Designing an antibody against a helix-turn-helix protein

A surface that mixes charged and oily groups poses a chemical problem: a binder must cover the nonpolar side chains while compensating any polar groups it strips of water. The site studied here, on a helix-turn-helix domain-containing protein from Nocardiopsaceae, placed tyrosines and a methionine beside arginines and a glutamate.

The target sequence was: MRATAQLDPSGAAPDKTSLRQRSASQLWSVHETAAYLCVPEKTLYRWRYMETGPPSHRVGRYVRYVPDEVHAWVLQQP

The starting antibody Fv was: VH: QVQLVQSGAEVKKPGASVKVSCKASGYNFTDYHIHWVRQAPGQGLEWMGYIQPLKGTAKYNEKFKGKATMTSDTSASTAYMELSSLRSDDTAVYYCARDEVHTLTPLYWGQGTTVTVSS VL: DIVMTQSPSTLSASVGDRVTITCKASQSVDDRLAWYQQKPGKAPKLLISDASTLQSGVPSRFSGSGSGTEFTLTISSLQPDDFATYFCQQHEDSPITFGQGTKLEIK

The predicted pose of the binder on its target:
Amino acid sequence: MRATAQLDPSGAAPDKTSLRQRSASQLWSVHETAAYLCVPEKTLYRWRYMETGPPSHRVGRYVRYVPDEVHAWVLQQP
Amino acid sequence: QVQLVQSGAEVKKPGASVKVSCKASGYNFTDYHIHWVRQAPGQGLEWMGYIQPLKGTAKYNEKFKGKATMTSDTSASTAYMELSSLRSDDTAVYYCARDEVHTLTPLYWGQGTTVTVSS
Amino acid sequence: DIVMTQSPSTLSASVGDRVTITCKASQSVDDRLAWYQQKPGKAPKLLISDASTLQSGVPSRFSGSGSGTEFTLTISSLQPDDFATYFCQQHEDSPITFGQGTKLEIK
Repeated sequence: MRATAQLDPSGAAPDKTSLRQRSASQLWSVHETAAYLCVPEKTLYRWRYMETGPPSHRVGRYVRYVPDEVHAWVLQQP
Repeated sequence: QVQLVQSGAEVKKPGASVKVSCKASGYNFTDYHIHWVRQAPGQGLEWMGYIQPLKGTAKYNEKFKGKATMTSDTSASTAYMELSSLRSDDTAVYYCARDEVHTLTPLYWGQGTTVTVSS
Repeated sequence: DIVMTQSPSTLSASVGDRVTITCKASQSVDDRLAWYQQKPGKAPKLLISDASTLQSGVPSRFSGSGSGTEFTLTISSLQPDDFATYFCQQHEDSPITFGQGTKLEIK
């Protein structure tokens, strides 16, 4: 519920250049991570619940992803 | 519709063990965790842990490690909790409950299984 | 462990009264707080999730509020069916913990 119900602080729909710059300097929201992985946000919610998807972190009430950790996770997938 | 049906009441002597079952129906069993919660007579609710049927792994409240063992049988859509070395203060109603993905909050509850431990 | 403390332990009220039950957490649980109703001999019933989200089929006279460490459950106009024990529950941190309960007795 929380991951879908609240606006993330970033707010804006990122483009590909913006995502690369963010991966160097800032955390990703559930929305940004879903866009990067080309999966629905509900897939990230299910993965967090099942503890099977890319690593995620709670920062206050928000769920955030470290871009390098997401990239590393992708490289480990068959 | 989601339904959890638990095994019947048990009366045990101190030192014995008991295995409580929780049969789930109305959903894909491996899609959700099954929690175990106990309630001693006249007391509040105490979370014991959950089993994650997809992986077959359990997460325990530290208080119940060594006391409780949580397992599941996916072919029977059934979760189990075994209590070992029973003592009189293990007398309680034991509930299984399924949560929801986004809240991790028990929503669908079994009817409870009363375990009585007396000399 | 996050300790959840409810007040009062027992509450007597009349049909039609506005009733408030308080739950305090020993550390912040953000909004990861649920309220349950339990009648004798029955399993708990989830009333409210995420501090304020009313569950389907629960009468609108029930409401929840709060965040962080202090939460309230309010029944705006008490009905005979509301005679029960109420528990709060947090899922911010493991282990999941419940309040000790508030027994609501109808005069």

Residues are numbered sequentially along each chain. All structures and binding effects came from computation rather than experiment.

In the starting model, the heavy chain gathered around target Tyr49, in a helical stretch that included Tyr45, Arg46 and Met50, and reached the adjoining loop at Glu51. The light chain faced target Arg2, the strand residue Arg58 and the loop residue Arg61. This design served as the current lead until a variant bettered it.

Round 1 made heavy-chain V101L and L104A in CDR-H3, which were predicted to destabilize the complex. Val101 had rested against target Tyr45, Arg46 and Tyr49, and Leu104 against Tyr49. Enlarging one side chain while shrinking the other may have spoiled that fit, but the variant could not be placed reliably.

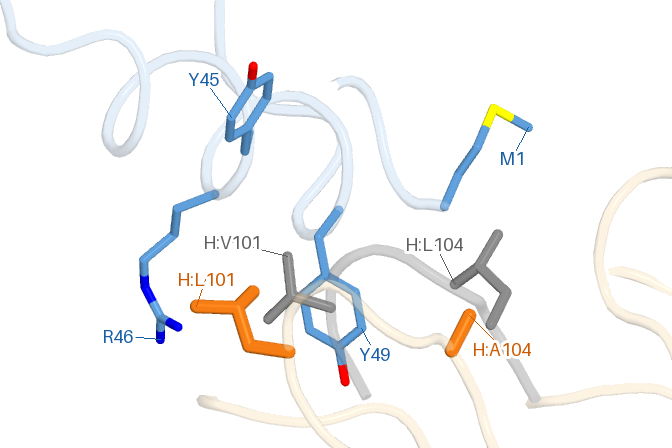
Heavy-chain V101L and L104A are shown near target Tyr45, Arg46 and Tyr49, with old side chains gray, new ones orange and target residues blue. In every panel, a dashed line is a polar contact in that particular model; the description keeps to bonds found in a majority of the models.

Round 2 paired heavy-chain D99M with light-chain D31L, and the predicted effect was strongly negative. Heavy-chain Asp99, in CDR-H3, had hydrogen-bonded to target Tyr49, while light-chain Asp31, in CDR-L1, had formed a salt bridge with target Arg2. Nonpolar replacements cannot reproduce that chemistry, though no dependable structure showed which loss mattered.

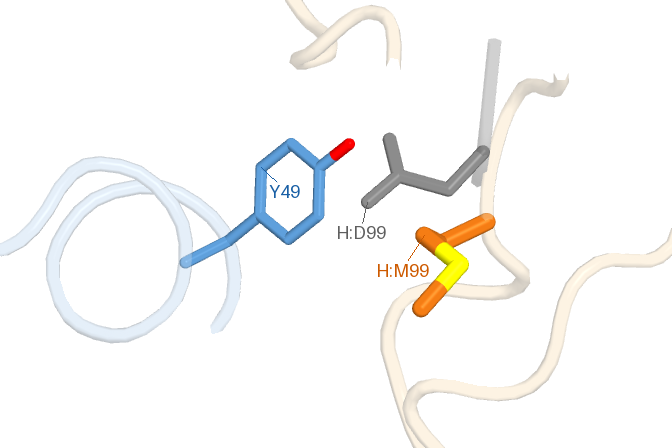
Heavy-chain D99M is shown beside target Tyr49.

In round 3, light-chain D31E and R32Q left predicted stability about unchanged and were not kept. The antibody shifted, and neither new residue held a lasting contact. Removing the repulsion between light-chain Arg32 and target Arg58 may have offset losing the salt bridge to target Arg2.

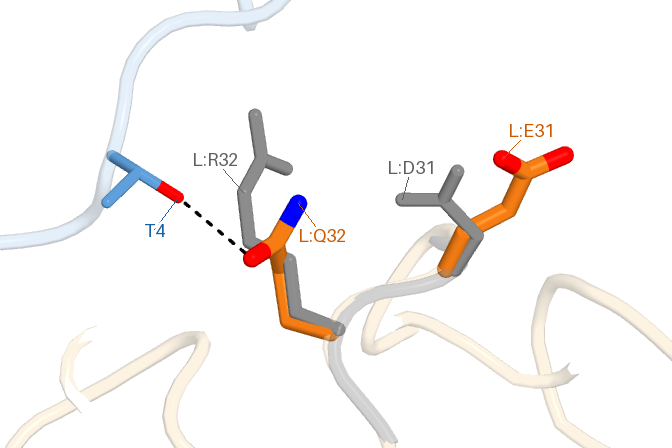
Light-chain D31E and R32Q appear near target Thr4, with the old binder laid onto the new pose.

Round 4 tried heavy-chain H33M in CDR-H1, with a negative predicted effect. His33 had made hydrogen bonds to target Tyr49 both through its own backbone and from its side chain to the tyrosine's backbone. Methionine kept the former and lay against target Tyr49 and Glu51, but its side chain has no donor. That loss, with reduced packing nearby, apparently outweighed a new salt bridge between heavy-chain Asp31 and target Arg46.

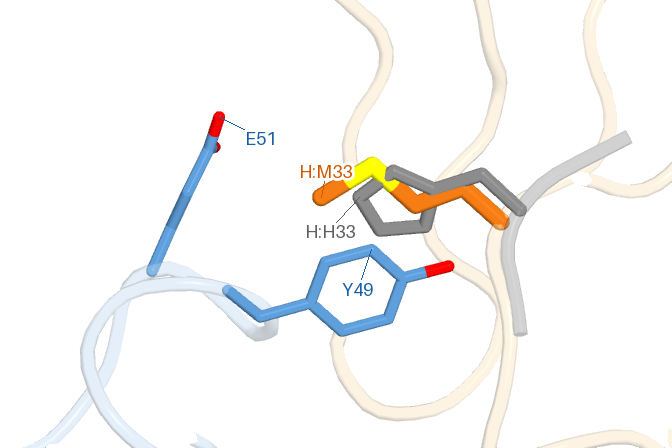
Heavy-chain H33M is shown with target Tyr49 and Glu51.

Round 5 tried light-chain E92W in CDR-L3, which was predicted to stabilize the complex and entered the current lead. Glu92 had formed a salt bridge with target Arg58. Tryptophan instead spread across target Arg58, Gly60 and Arg61, and its backbone hydrogen-bonded to Arg58. A broad aromatic ring suits the long, flat-tipped side chain of arginine and the exposed backbone at glycine. As the antibody repositioned, light-chain Asp93 took over the salt bridge and light-chain Arg32 no longer crowded target Arg58, so the gain plausibly came from adding packing while preserving the charge pairing.

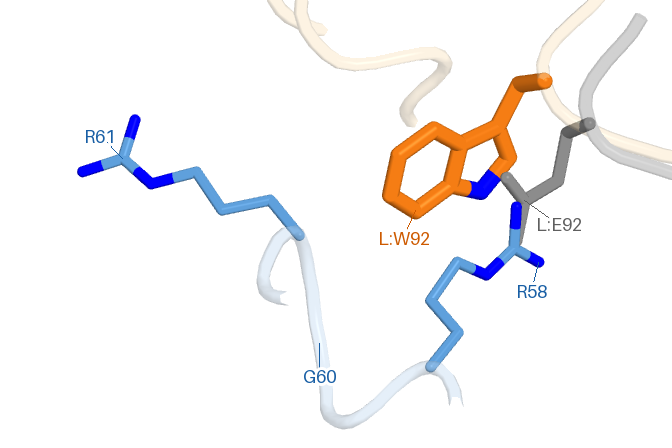
Light-chain E92W is shown with target Arg58, Gly60 and Arg61.

In round 6, heavy-chain K55Y in CDR-H2 was predicted to destabilize the complex. Lysine had donated a hydrogen bond to the backbone of target Glu51, whereas tyrosine only grazed target Met50 and Thr52. The pose moved, and heavy-chain Gln52 lost its bond to the target Met50 backbone. The ring seemed to offer little in exchange.

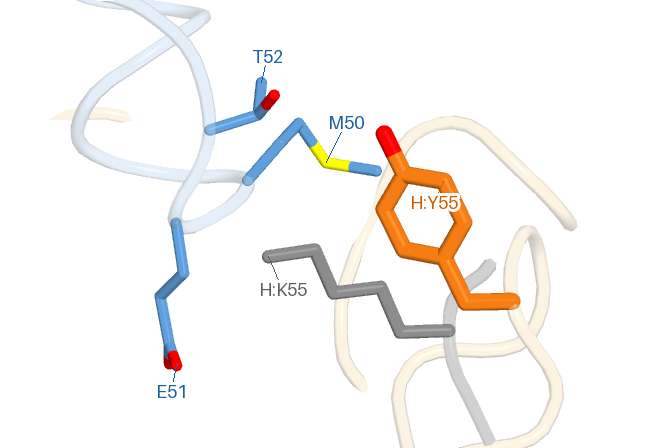
Heavy-chain K55Y appears beside target Met50, Glu51 and Thr52.

Round 7 repeated heavy-chain H33M, now alongside light-chain Trp92, and the predicted effect was again negative. This time the only contact lost was the hydrogen bond to the target Tyr49 backbone, which strengthened the case for a side-chain donor here.

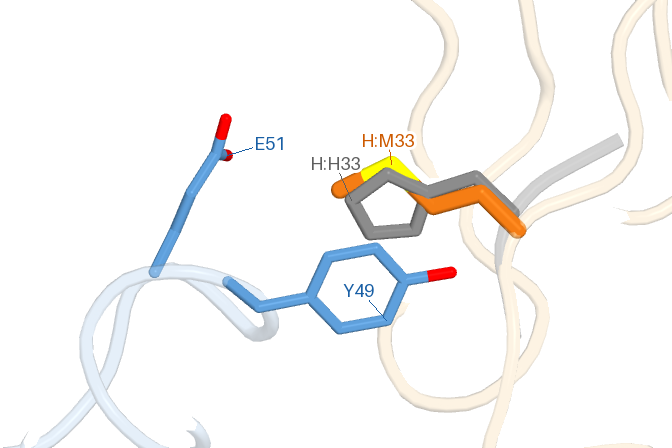
Heavy-chain H33M appears near target Tyr49 and Glu51.

Heavy-chain H33F, in round 8, was predicted to destabilize the complex greatly. Phenylalanine is aromatic like histidine but lacks the nitrogens needed to bond with the target Tyr49 backbone. No trustworthy pose emerged, yet the outcome suggested that a ring alone was insufficient.

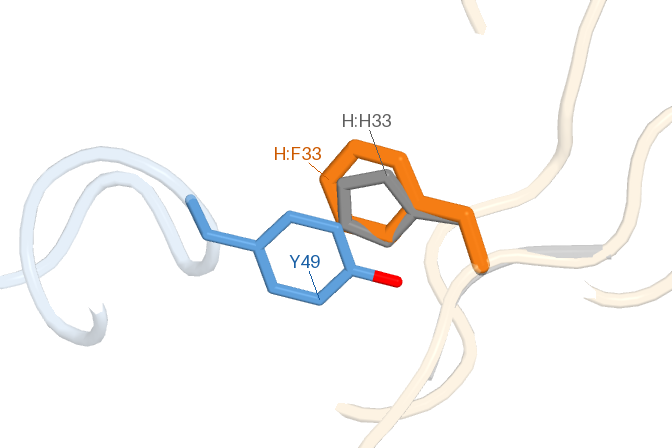
Heavy-chain H33F is shown by target Tyr49, with the variant laid onto the earlier pose.

Round 9 combined heavy-chain H33F and K55Y, with a strongly negative predicted effect. This removed the donors to the backbones of target Tyr49 and Glu51. The new geometry was uncertain, but each edit had been unfavorable alone, and combining them brought no rescue.

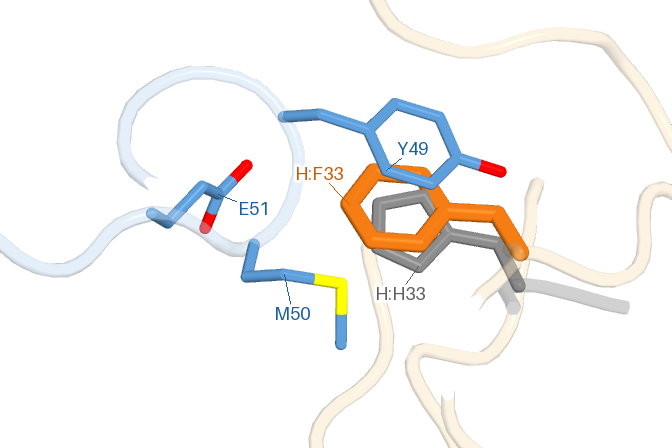
Heavy-chain H33F is shown with target Tyr49, Met50 and Glu51.

In round 10, heavy-chain D31Y and E100V were predicted to destabilize the complex severely. Asp31 had bonded through its backbone to target Arg46, and Glu100 had only brushed target Tyr49. These contacts did not explain so large an effect, and the variant's placement was unresolved. Removing two negative charges near an arginine-rich surface was one possible cause.

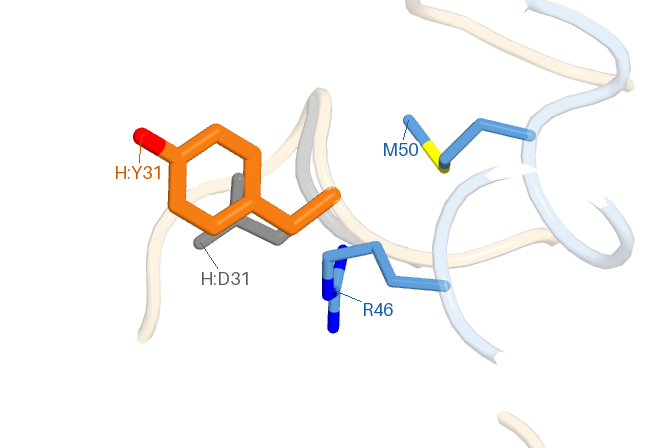
Heavy-chain D31Y appears near target Arg46 and Met50, with the variant laid onto the earlier pose.

Round 11 introduced heavy-chain Y32Q, Q52A and V101Y, and the predicted effect was sharply negative. Tyr32 had leaned on target Tyr49, Gln52 had bonded to the target Met50 backbone, and Val101 had nestled against target Arg46 and Tyr49. Lost contacts or crowding by the new tyrosine could have contributed, but no reliable model distinguished them.

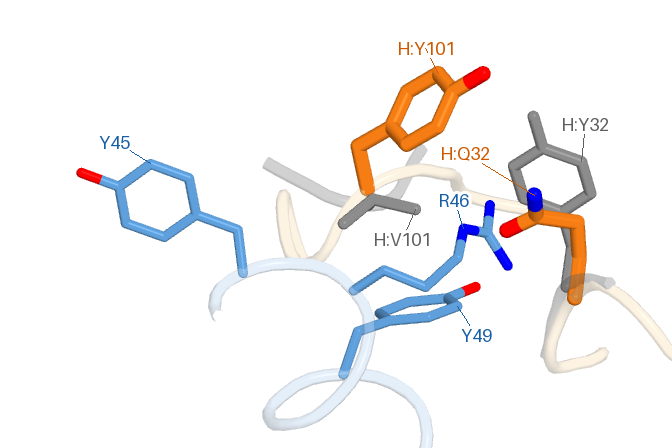
Heavy-chain V101Y and Y32Q are overlaid on the earlier pose beside target Tyr45, Arg46 and Tyr49.

Heavy-chain H33L and light-chain D93Y, in round 12, were predicted to destabilize the complex substantially. Leucine's side chain could not donate to the target Tyr49 backbone, and tyrosine lacked the charge that had paired with target Arg58. Either loss might have mattered, and the binding geometry remained unclear.

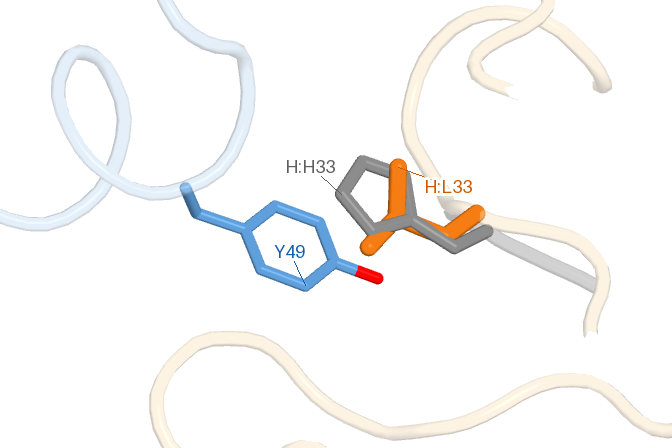
Heavy-chain H33L is shown beside target Tyr49.

For heavy-chain Y32I in round 13, the predicted effect was negative. This CDR-H1 tyrosine had packed against target Tyr49, which the shorter, branched isoleucine scarcely reached. Heavy-chain Asp31 and Val101 also lost their contacts, although heavy-chain His102 gained one with target Arg46. The aromatic ring may therefore have helped position its neighbors.

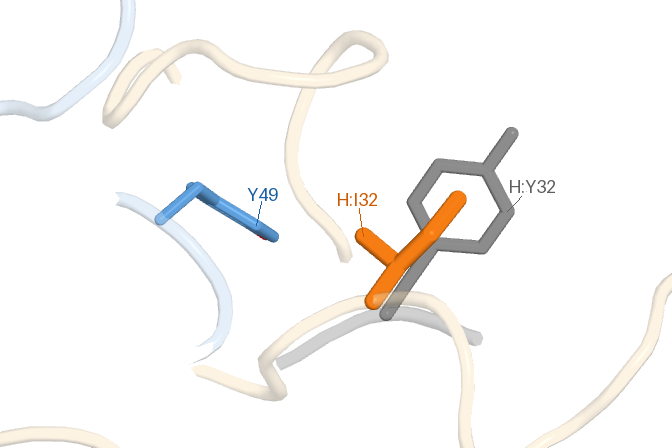
Heavy-chain Y32I appears by target Tyr49, with the old binder laid onto the new pose.

Round 14 made heavy-chain Y50L and D99E with light-chain W92I, a combination predicted to destabilize the complex heavily. Heavy-chain Tyr50 had only skimmed target Glu51, but the other positions were well engaged. Lengthening heavy-chain Asp99 could have misaligned its bond to target Tyr49, and isoleucine offered less surface than tryptophan to the target arginines. Without a credible pose, both explanations stayed tentative.

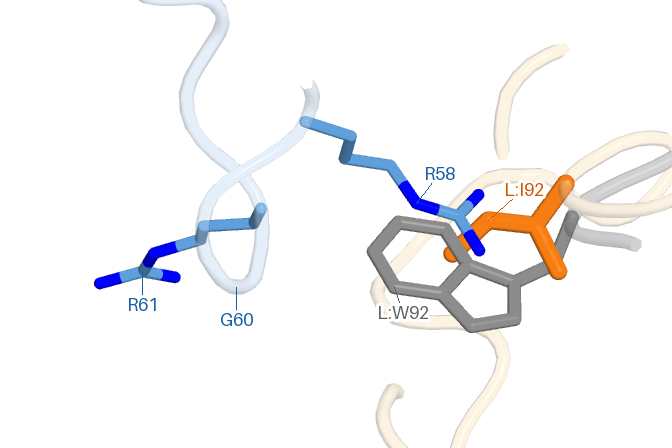
Light-chain W92I is overlaid on the earlier pose beside target Arg58, Gly60 and Arg61.

Round 15 made heavy-chain H33K and Q52L; the predicted effect was positive, and both joined the current lead. Lys33 retained histidine's hydrogen bonds and packing with target Tyr49 and added a salt bridge to target Glu51. Leu52, in CDR-H2, gave up the bond to the target Met50 backbone but lay against both Met50 and Glu51. In the shifted pose, heavy-chain Asp31 formed a salt bridge with target Arg46 and heavy-chain Tyr50 settled against target Glu51, while heavy-chain Leu104 left target Tyr49. Unlike methionine, phenylalanine and leucine, lysine supplied a donor at position 33, which fitted the earlier pattern, though neither edit was tested alone.

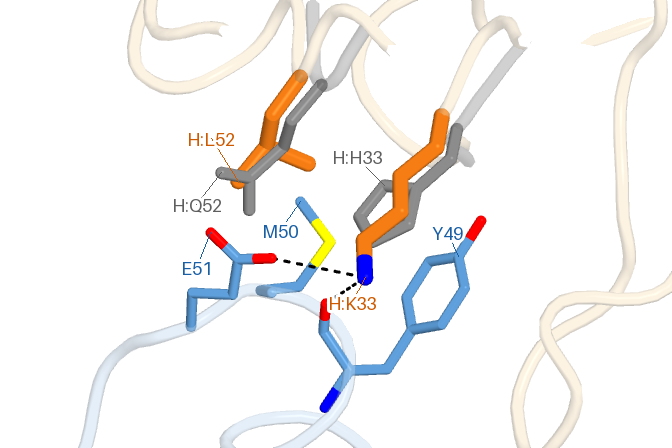
Heavy-chain H33K and Q52L are shown with target Tyr49, Met50 and Glu51.

In round 16, heavy-chain T30V, Y32W and Y50D had a strongly negative predicted effect. Positions 30 and 32 stayed at the fringe of the interface. Tyr50, in CDR-H2, had by now both packed against and hydrogen-bonded to target Glu51, whereas aspartate made no persistent contact and may have repelled it. Heavy-chain Lys33 also lost its bond to the target Tyr49 backbone.

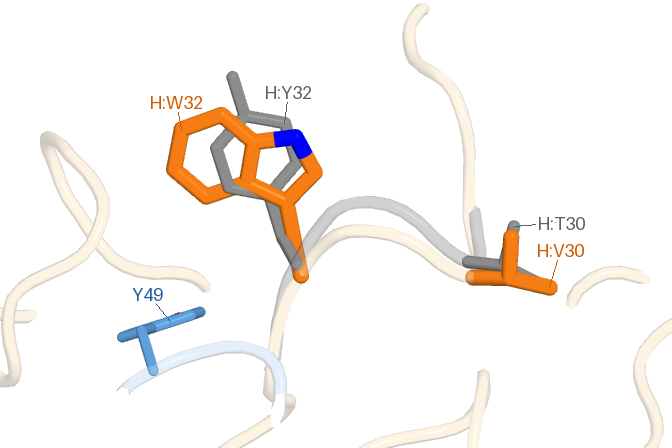
Heavy-chain Y32W and T30V appear near target Tyr49, with the old binder laid onto the new pose.

Round 17 combined heavy-chain Y50Q and D99P with light-chain D30Y and was predicted to destabilize the complex greatly. Heavy-chain Gln50 hardly reached target Glu51, while Pro99 touched target Tyr49 without a hydrogen bond. Heavy-chain Lys33 again lost its bond to the target backbone. Light-chain Tyr30 rested on target Arg61 as aspartate had, so the heavy-chain losses seemed the likelier cause.

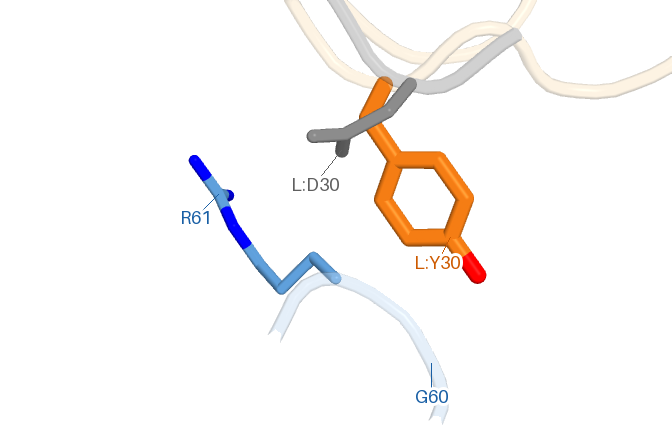
Light-chain D30Y is shown with target Gly60 and Arg61.

Round 18 combined heavy-chain Y32F and L54Y with light-chain R32K, which together were predicted to stabilize the complex and were kept. Heavy-chain Phe32 lightly touched target Arg46, Tyr49 and Met50, while light-chain Lys32, like the arginine before it, had no regular partner. Heavy-chain Tyr54 replaced leucine against target Met50, plausibly benefiting from the attraction between aromatic rings and sulfur. Heavy-chain Lys55 gained packing against target Glu51, and heavy-chain Leu104 returned to target Tyr49. No single edit could be credited.

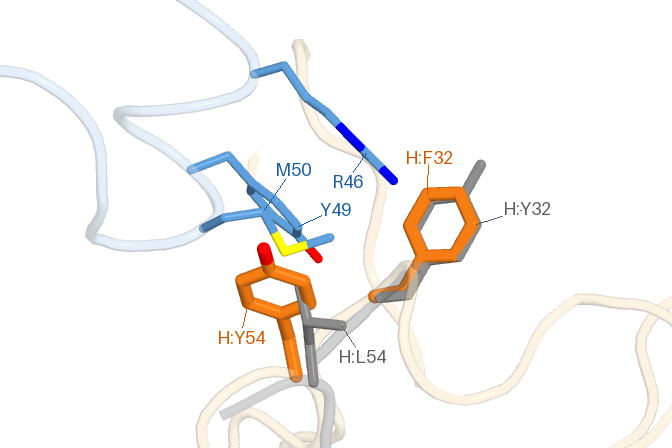
Heavy-chain Y32F and L54Y are shown with target Arg46, Tyr49 and Met50.

The best design thus carried heavy-chain Y32F, H33K, Q52L and L54Y with light-chain R32K and E92W. It was predicted to form a far more stable complex than the starting antibody, although confidence in its modelled interface was only moderate.

Its sequence was: VH: QVQLVQSGAEVKKPGASVKVSCKASGYNFTDFKIHWVRQAPGQGLEWMGYILPYKGTAKYNEKFKGKATMTSDTSASTAYMELSSLRSDDTAVYYCARDEVHTLTPLYWGQGTTVTVSS VL: DIVMTQSPSTLSASVGDRVTITCKASQSVDDKLAWYQQKPGKAPKLLISDASTLQSGVPSRFSGSGSGTEFTLTISSLQPDDFATYFCQQHWDSPITFGQGTKLEIK

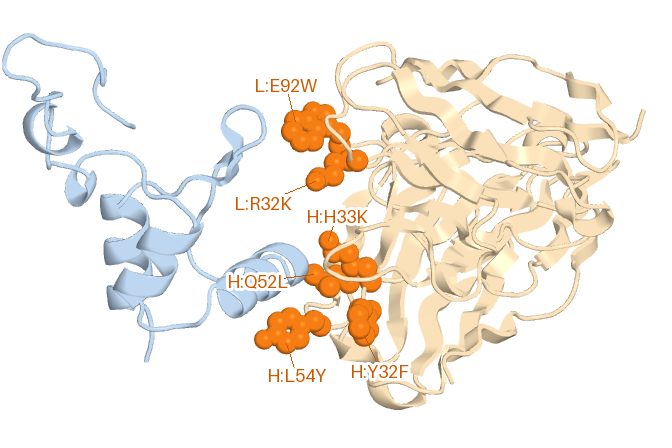
The whole final complex shows the target in pale blue, the binder in pale orange and side chains that differ from the start as orange spheres.

Overall, the predictions favored a binder that surrounded target Tyr49 with both packing and hydrogen bonds. On the heavy chain, that meant a side-chain donor at 33, aspartate at 99, aliphatic residues at 101 and 104, and tyrosine or phenylalanine at 32. Heavy-chain Lys33, Tyr50 and Lys55 supplied polar partners for target Glu51, while heavy-chain Leu52 and Tyr54 covered target Met50.

Around the target's arginines, the predictions favored a broad aromatic at light-chain 92 and acidic partners nearby: heavy-chain Asp31 for target Arg46, light-chain Asp93 for target Arg58 and light-chain Asp30 for target Arg61. They disfavored nonpolar residues at heavy-chain 33, isoleucine at 32 and tyrosine at 55, as well as every combination that replaced heavy-chain Tyr50 or Asp99. Giving up a polar contact for packing was favored only when new polar contacts formed nearby.